Shaping a nanobody against a Phycisphaerae capsular biosynthesis protein

A glutamate in a loop lay at the centre of the site on the target, a capsular biosynthesis protein from Phycisphaerae. The starting nanobody approached it with both its second and third binding loops, CDR2 and CDR3. All structures and effects described here are predictions from a model, and none was tested by experiment.

Target sequence: MARQKSIMVDLDGVLCSEEAFHDRPLAQPLPGAQDAVRRLRAAGYIVVIYTARSWGEYRVTRQWLDDHGFEYDGLHMGKPVADYWIDDRAIAFTSWTEALPKIPGLQA

Starting nanobody: EVQLVESGGGLVQTGDSLRLSCAASGSTLTNYSAAWFRQAPGKQRELVARVLSSGILSYADFAKVRFTISRDTAKQTVYLQMSSLRPEDTAVYYCAVYVRRRQYWGQGTQVTVSS

This is the structural model for those sequences.
């Protein structure tokens, strides 16, 4: 491919339920999350999961993703914590049903 | 900000039932977890029950049979139904909510179980 597209996908509140630190092993995939990641990759996106979880949680976070059948291209820990993000290439997430049509290549 | 107010505590007799409520205000809550903790005089605070953001329930061993946690998301209220109360259940009961990476606590409600 002459040009590759990438997408950064949050973990807590986007791919899985957001749980307190001690309950993170019990987090559940959100509706449609695994299918959404699969469709993003099928549309040609390099999918990087970008999470505010610390690098000390890398192994358990990767295991959780693998156990729940997520097929992603990268996992990056240590996303800065902020109350708000202002960005011209962001999609505000509420559900995968609402988010997918806003992504080029997934509108149909 | 989120503010939590517990209610429903009081003085009851051994064998009675009691329902605690925890009302959340100040923000609309979505995708949150909630829990009840208790602290008896001279003891450390201990978990009673929790409901995860996903809806999964978890109970301390002493609470598994006699207590039920539930949540009404439309009313932003968390409940603890306590049955077959015993004097050792006497404590201040605290509501806790975790949302958007922040933990909130209520002021507590006293439950006193007499023989």
């Amino acid at each position: 491919m002459a040009r590759q597209k990438s997408i950064m996908v949050d973990l807590d509140g986007v791919l899985c339920s957001e749980e307190a630190f001690h309950d993170r092993p019990l987090a559940q995939p959100l509706p449609g999350a695994q299918d959404a990641v699969r469709r993003l990759r099928a549309a040609g996106y390099i999918v990087v999961i970008y999470t505010a979880r610390s690098w000390g949680e890398y192994r358990v976070t990767r295991q959780w993703l693998d156990d729940h059948g997520f097929e992603y291209d990268g996992l990056h820990m240590g996303k800065p914590v902020a109350d708000y993000w202002i960005d011209d290439r962001a999609i505000a997430f509420t559900s995968w049903t609402e988010a997918l049509p806003k992504i080029p290549g997934l509108q149909a | 900000e989120v503010q939590l107010v517990e209610s429903g505590g009081g003085l009851v007799q051994t064998g009675d039932s009691l329902r605690l409520s925890c009302a959340a205000s100040g923000s609309t809550l979505t995708n949150y977890s909630a829990a009840w903790f208790r602290q008896a005089p001279g003891k450390q605070r201990e978990l009673v029950a929790r409901v995860l953001s996903s809806g999964i329930l978890s109970y301390a061993d002493f609470a598994k049979v006699r207590f039920t946690i539930s949540r009404d998301t439309a009313k932003q209220t968390v409940y603890l139904q306590m049955s077959s109360l015993r004097p050792e259940d006497t404590a201040v009961y605290y509501c806790a909510v975790y949302v958007r990476r922040r933990q909130y606590w209520g002021q507590g409600t006293q439950v006193t179980v007499s023989s």

Numbering runs sequentially along each chain and follows no antibody scheme. The central glutamate, target E19, formed backbone hydrogen bonds with binder S53 and S54. Elsewhere in CDR2, R50 made a salt bridge with target D23, L52 rested against target E19, D23 and L26, and S54 and I56 touched target Q28. In CDR3, Y98 covered target E19 and A20, R101 reached target E18 and V81, and R102 paired with target D83. Each step mutated the best design so far, called the parent sequence, and was judged against it.

The first step, R101G in CDR3, was predicted to be tolerated. The arginine had lain against target V81 and made a backbone hydrogen bond to target E18. Glycine gave up the packing but kept the bond, which suggests that the arginine side chain added little. With no gain, the parent sequence was retained.

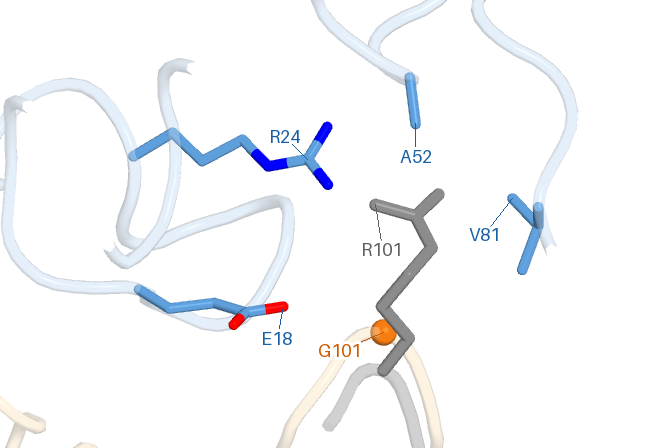
R101G beside target E18, R24, A52 and V81, with the old side chain in gray, the new in orange and target residues in blue. Each close-up shows one of several predicted models, with close polar atoms joined by dashes; only those that persist from model to model count as bonds in the text.

In CDR2, L52I was predicted to be damaging. Leucine had fitted against target E19, D23 and L26, whereas the isoleucine variant could not be placed reliably. Isoleucine has the same size but branches closer to the backbone, so shape may have mattered, although no contacts were available to confirm this. Leucine stayed.

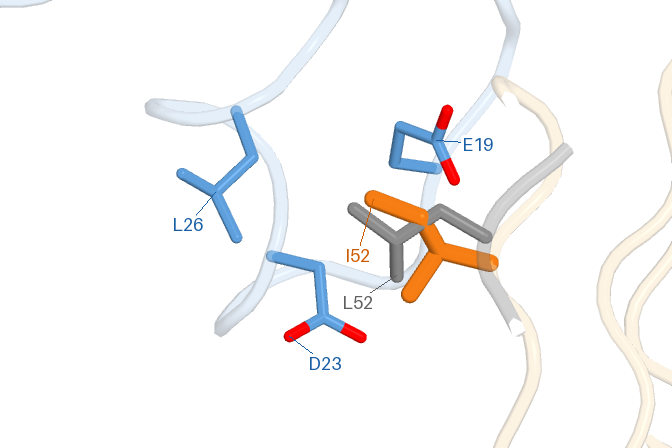
L52I with target E19, D23 and L26.

The next mutation, S33W in CDR1, was predicted to be advantageous. Serine had only grazed target E19 and A20. Tryptophan packed against both and against target D23, to which it also formed a hydrogen bond. Its large indole ring probably filled vacant space while offering an NH to the acidic residue. CDR3 changed too: binder R100 gained a backbone hydrogen bond to target E18, and binder R101 gained a salt bridge with target D10, though it now lay near the positive charge of target K79. S33W entered the parent sequence.

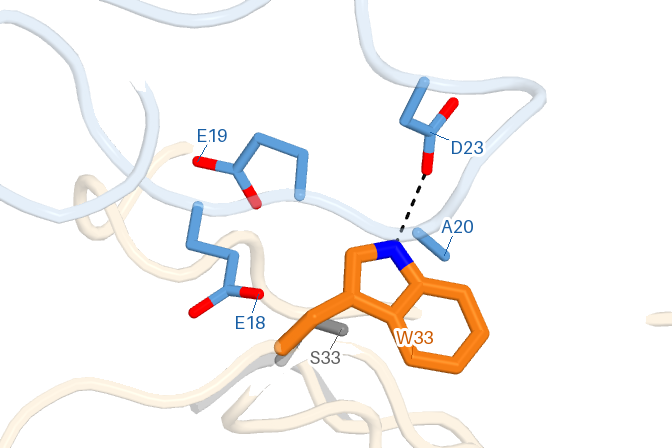
S33W alongside target E18, E19, A20 and D23.

Y98W, in CDR3, was predicted to be tolerated. The tyrosine by now lay across target E18, E19 and A20, and tryptophan covered the same stretch while adding a hydrogen bond to E18. The extra bond brought no overall benefit, and the mutation was not adopted.

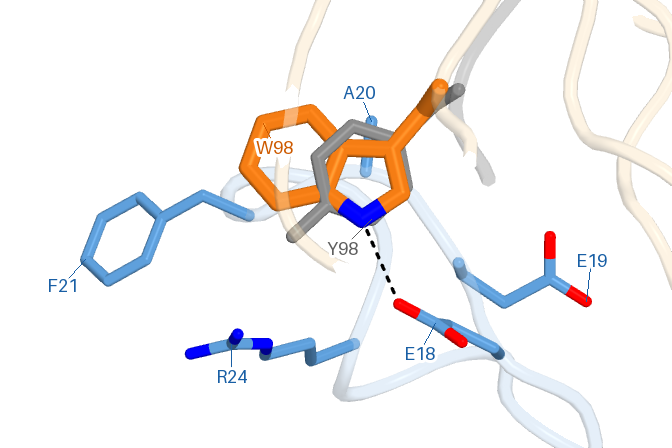
Y98W near target E18, E19, A20, F21 and R24.

Removing a CDR2 side chain with S54G was predicted to be tolerated. Glycine lost the serine's contact with target Q28 but preserved the backbone hydrogen bond to target E19. The main chain therefore seemed to do the useful work here. The parent sequence kept its serine.

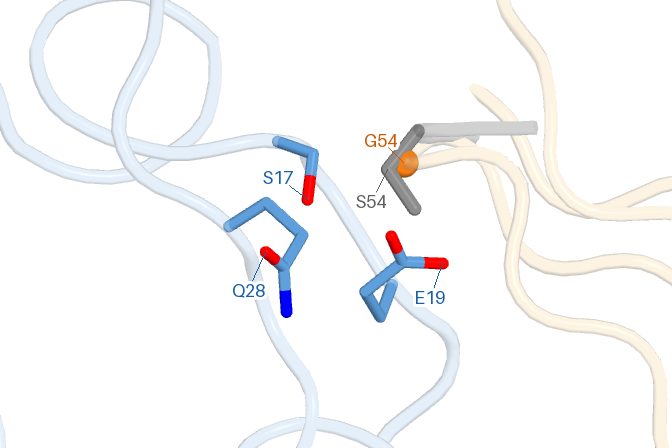
S54G with target S17, E19 and Q28.

The pair S53I+S54L was predicted to be severely damaging. Both serines had made backbone hydrogen bonds to target E19, and their replacement left no dependable model of the complex. Bulky hydrocarbon groups may have crowded this close, polar approach, but the effect could not be assigned to either mutation alone. Both were discarded.

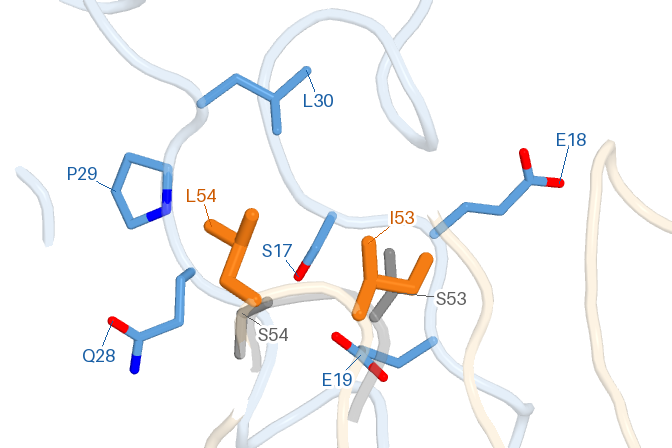
S53I+S54L beside target S17, E18, E19, Q28, P29 and L30.

With L52H, the change was predicted to be strongly damaging. Leucine's contacts with target E19, D23 and L26 gave way to an uncertain placement of the nanobody. A flat, polar imidazole was probably a poor substitute for an aliphatic group beside target L26, and the parent sequence stood.

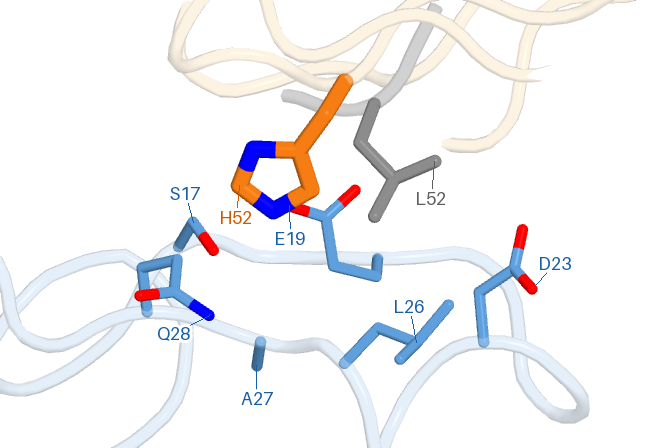
L52H laid onto the earlier design's pose, with target S17, E19, D23, L26, A27 and Q28.

L52R, at the same position, was also predicted to be strongly damaging. Arginine might seem a natural partner for target E19 and D23, yet no convincing bound arrangement emerged. The leucine, which was kept, probably used the nonpolar parts of those residues together with target L26. Acidic neighbours do not necessarily call for a positive charge.

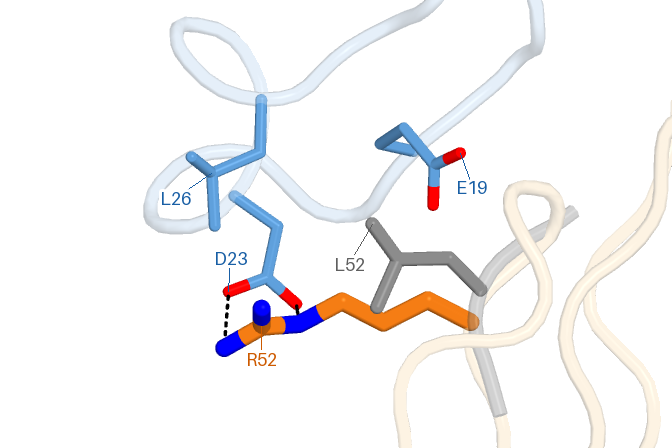
L52R among target E19, D23 and L26.

Y98F, which removed the tyrosine hydroxyl, was predicted to be tolerated. Phenylalanine still lay over target E18, E19 and A20, implying that the ring mattered more than its hydroxyl. Binder R101 lost both its salt bridge with target D10 and its proximity to target K79, changes that may have offset each other. Tyrosine was retained.

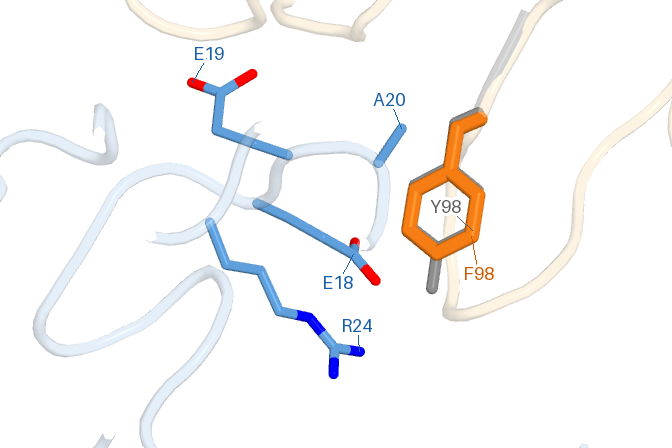
Y98F with target E18, E19, A20 and R24.

Together, R50N+S53N were predicted to be highly damaging and were not carried forward. Binder R50 had paired with target D23 and binder S53 had bonded to target E19, but the variant had no well-defined position on the target. Asparagine is too short and lacks the charge to replace arginine in a salt bridge. That loss was a plausible cause, although the step did not separate it from the change at 53.

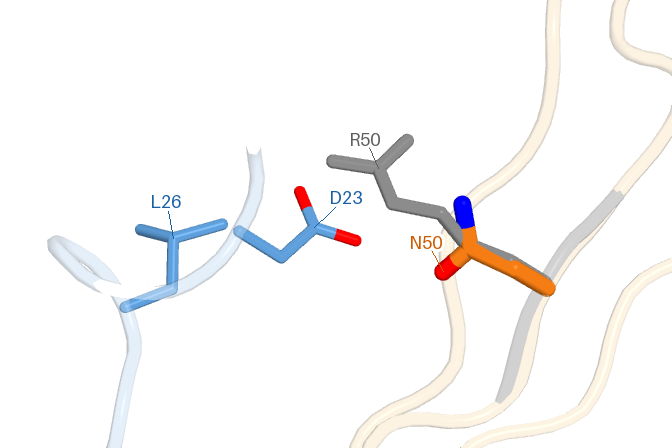
R50N laid onto the earlier design's pose, with target D23 and L26.

S54M+Y98Q altered CDR2 and CDR3 at once and was predicted to be severely damaging. It put a long side chain where serine had met target E19 and Q28, and removed the ring that had covered target E18 to A20. The resulting complex was too uncertain to interpret. Either mutation could have been responsible, and neither was kept.

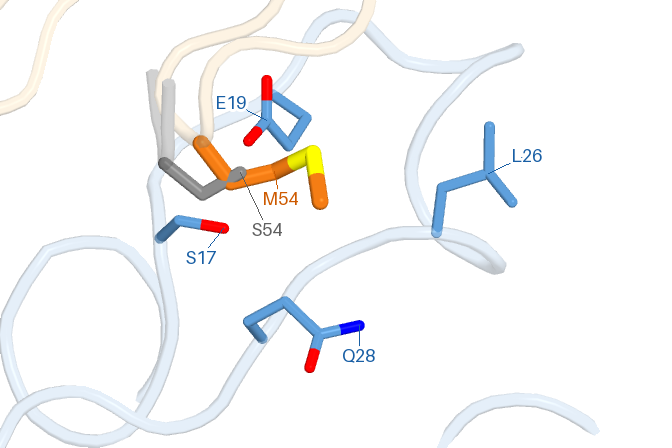
S54M beside target S17, E19, L26 and Q28.

The single mutation Y98N was predicted to be strongly damaging. Without the tyrosine over target E18, E19 and A20, the nanobody found no reliable placement. Since phenylalanine and tryptophan had been accepted in this same parent sequence, the small amide probably lacked the broad face needed to cover the loop. Tyrosine remained.

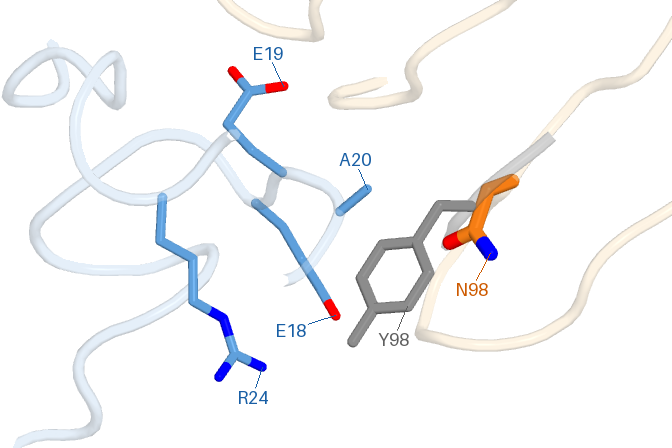
Y98N near target E18, E19, A20 and R24.

Back in CDR1, W33F was predicted to be highly damaging. Tryptophan had contacted target E19, A20 and D23, whereas the phenylalanine variant yielded no trustworthy arrangement. Phenylalanine is smaller and cannot donate the hydrogen bond to D23, so the indole's reach, its NH or both appeared to matter. Tryptophan was kept.

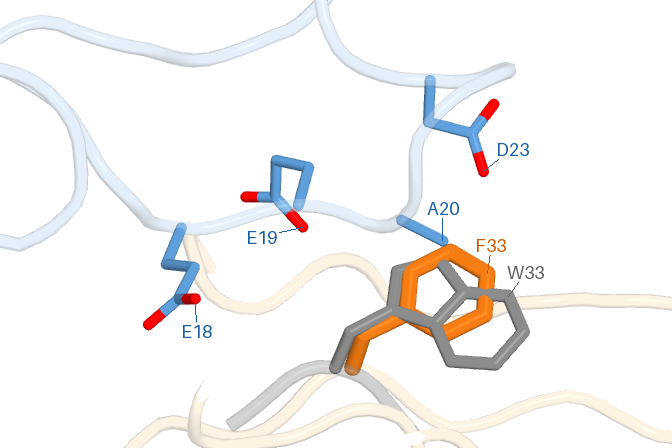
W33F with target E18, E19, A20 and D23.

The combination L52I+I56Y was predicted to be damaging. This time isoleucine at 52 maintained the contacts with target E19, D23 and L26, while tyrosine at 56 leaned on target L26 instead of Q28. The contacts did not clearly explain the decline. L52I had been unfavourable alone in an earlier parent sequence, so the tyrosine could not be singled out. The pair was dropped.

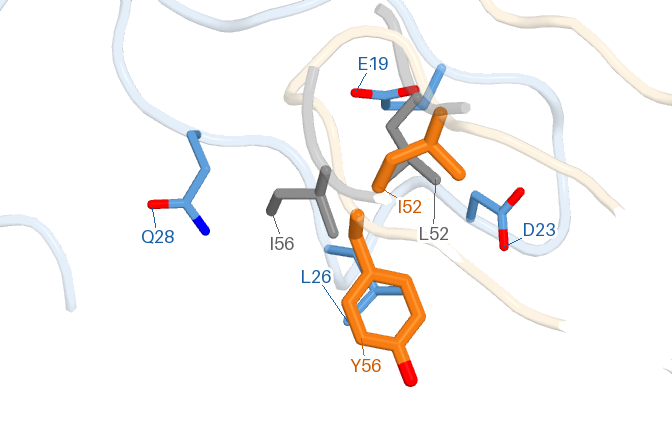
L52I+I56Y alongside target E19, D23, L26 and Q28.

Another CDR2 pair, L52M+S53T, was predicted to be advantageous. Methionine preserved leucine's contacts with target E19, D23 and L26. Threonine kept the backbone hydrogen bond to target E19, added hydrogen bonds to E19 and to the backbone of target E18, and packed against target S17. Its methyl group may have helped orient the hydroxyl while the flexible, nonpolar methionine adapted beside it. The new contacts belonged to threonine, but neither mutation was tried alone, so the credit went to the pair. Both joined S33W in the parent sequence.

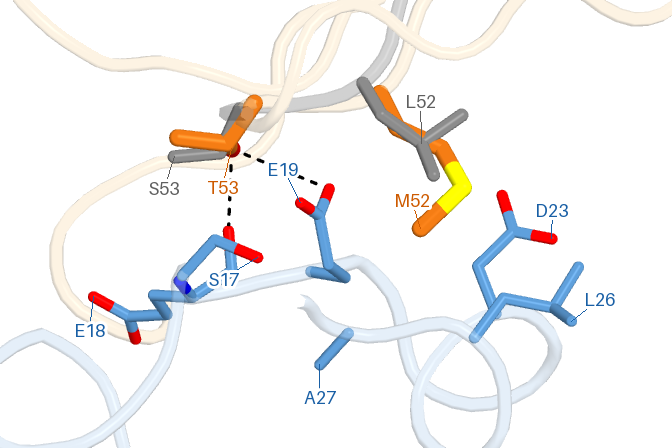
L52M+S53T with target S17, E18, E19, D23, L26 and A27.

When Y98W was repeated in this new parent sequence, it was predicted to be damaging. Tryptophan touched only target A20, where tyrosine had spanned E18 to A20, and binder R100 lost its backbone hydrogen bond to target E18. The altered CDR2 may have left less freedom to accommodate a larger ring. A mutation tolerated in one background thus did not transfer to another, and tyrosine stayed.

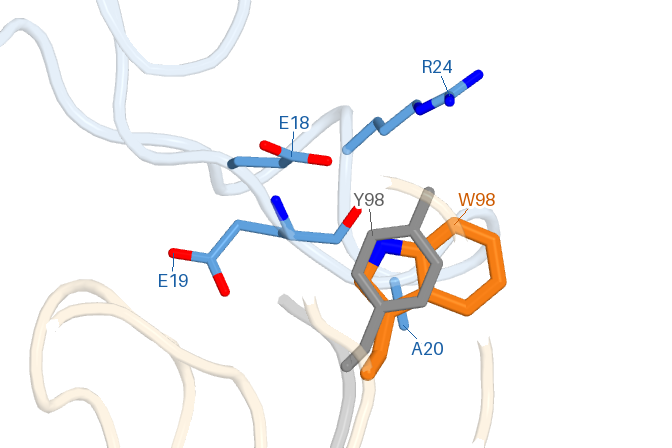
Y98W beside target E18, E19, A20 and R24.

R101Y, further along CDR3, was predicted to be advantageous. Tyrosine kept the backbone hydrogen bond to target E18 and the contact with target V81, and it also packed against target D12 and A52 and hydrogen-bonded to D12. It removed the positive charge that had sat near target K79 as well. Glycine had also removed that charge, without benefit in the starting design, so the new packing and hydrogen bond seemed the likelier source of the gain. The mutation was adopted.

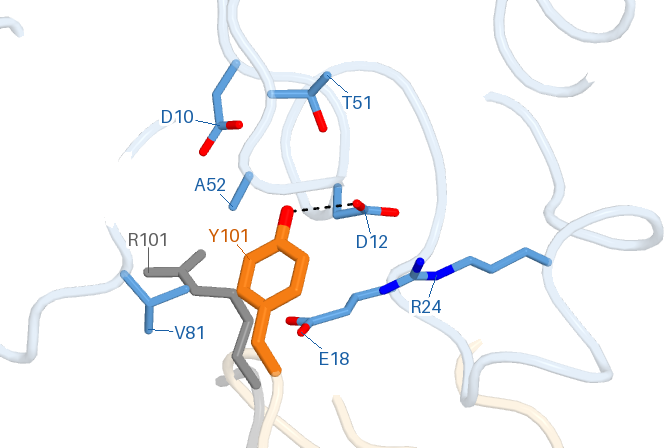
R101Y among target D10, D12, E18, R24, T51, A52 and V81.

M52E+T53G was predicted to be severely damaging, and the parent sequence was left unchanged. The variant could not be positioned with any certainty. Glutamate brought a negative charge to where methionine had met the acidic target E19 and D23, while glycine removed the side chain that had engaged target S17 to E19. Repulsion and lost contacts could both have contributed.

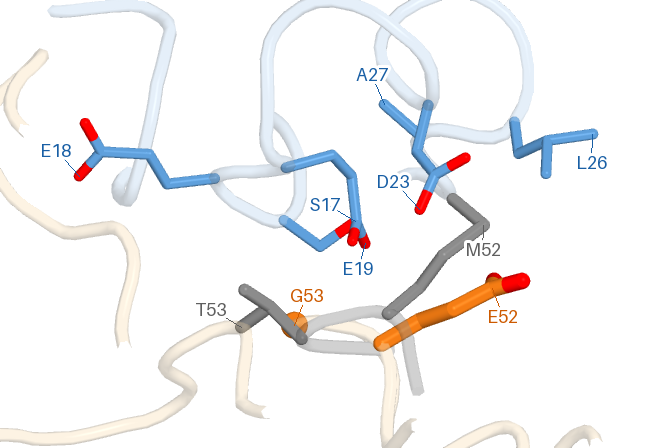
M52E+T53G near target S17, E18, E19, D23, L26 and A27.

The best design overall carried S33W+L52M+S53T+R101Y. It was predicted to be far better than the starting nanobody, and its interface was modelled with confidence.

Final nanobody: EVQLVESGGGLVQTGDSLRLSCAASGSTLTNYWAAWFRQAPGKQRELVARVMTSGILSYADFAKVRFTISRDTAKQTVYLQMSSLRPEDTAVYYCAVYVRYRQYWGQGTQVTVSS

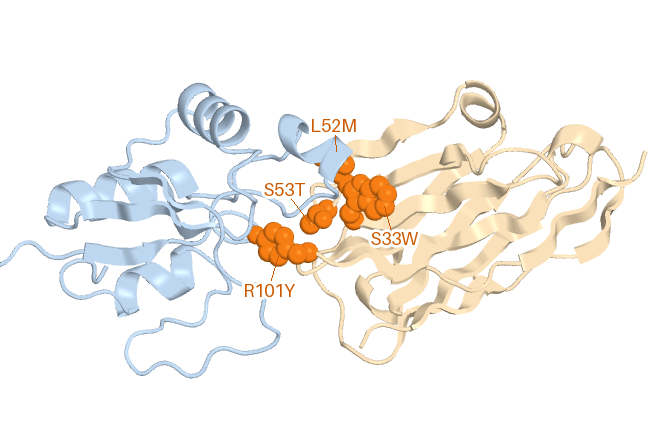
The whole final complex, with the target in pale blue, the binder in pale orange and side chains that differ from the start as orange spheres.

Taken together, the predictions favoured a binder that surrounded the target loop from S17 to A20 and the nearby helical residue D23. Binder position 33 called for tryptophan, packing against target A20 and D23 and donating a hydrogen bond to the latter. Position 98 needed an aromatic ring over target E18 to A20, and the retained tyrosine also bonded to target R24 in the final complex. Position 101 did best with tyrosine, reaching target D12, A52 and V81. In CDR2, the predictions favoured leucine or methionine at 52 and a small hydroxyl-bearing residue at 53, with methionine and threonine the best pairing tried. The salt bridges from binder R50 to target D23 and from binder R102 to target D83 persisted, although neither was probed alone.

The predictions argued against histidine, arginine or isoleucine at binder position 52, phenylalanine at 33, asparagine at 98, and tryptophan at 98 once CDR2 had changed. Paired mutations also cautioned against an acid at 52 and bulky hydrophobic groups at 53 and 54. Although the site was rich in acidic residues, the modelled gains came with neutral side chains that combined close packing with hydrogen bonds.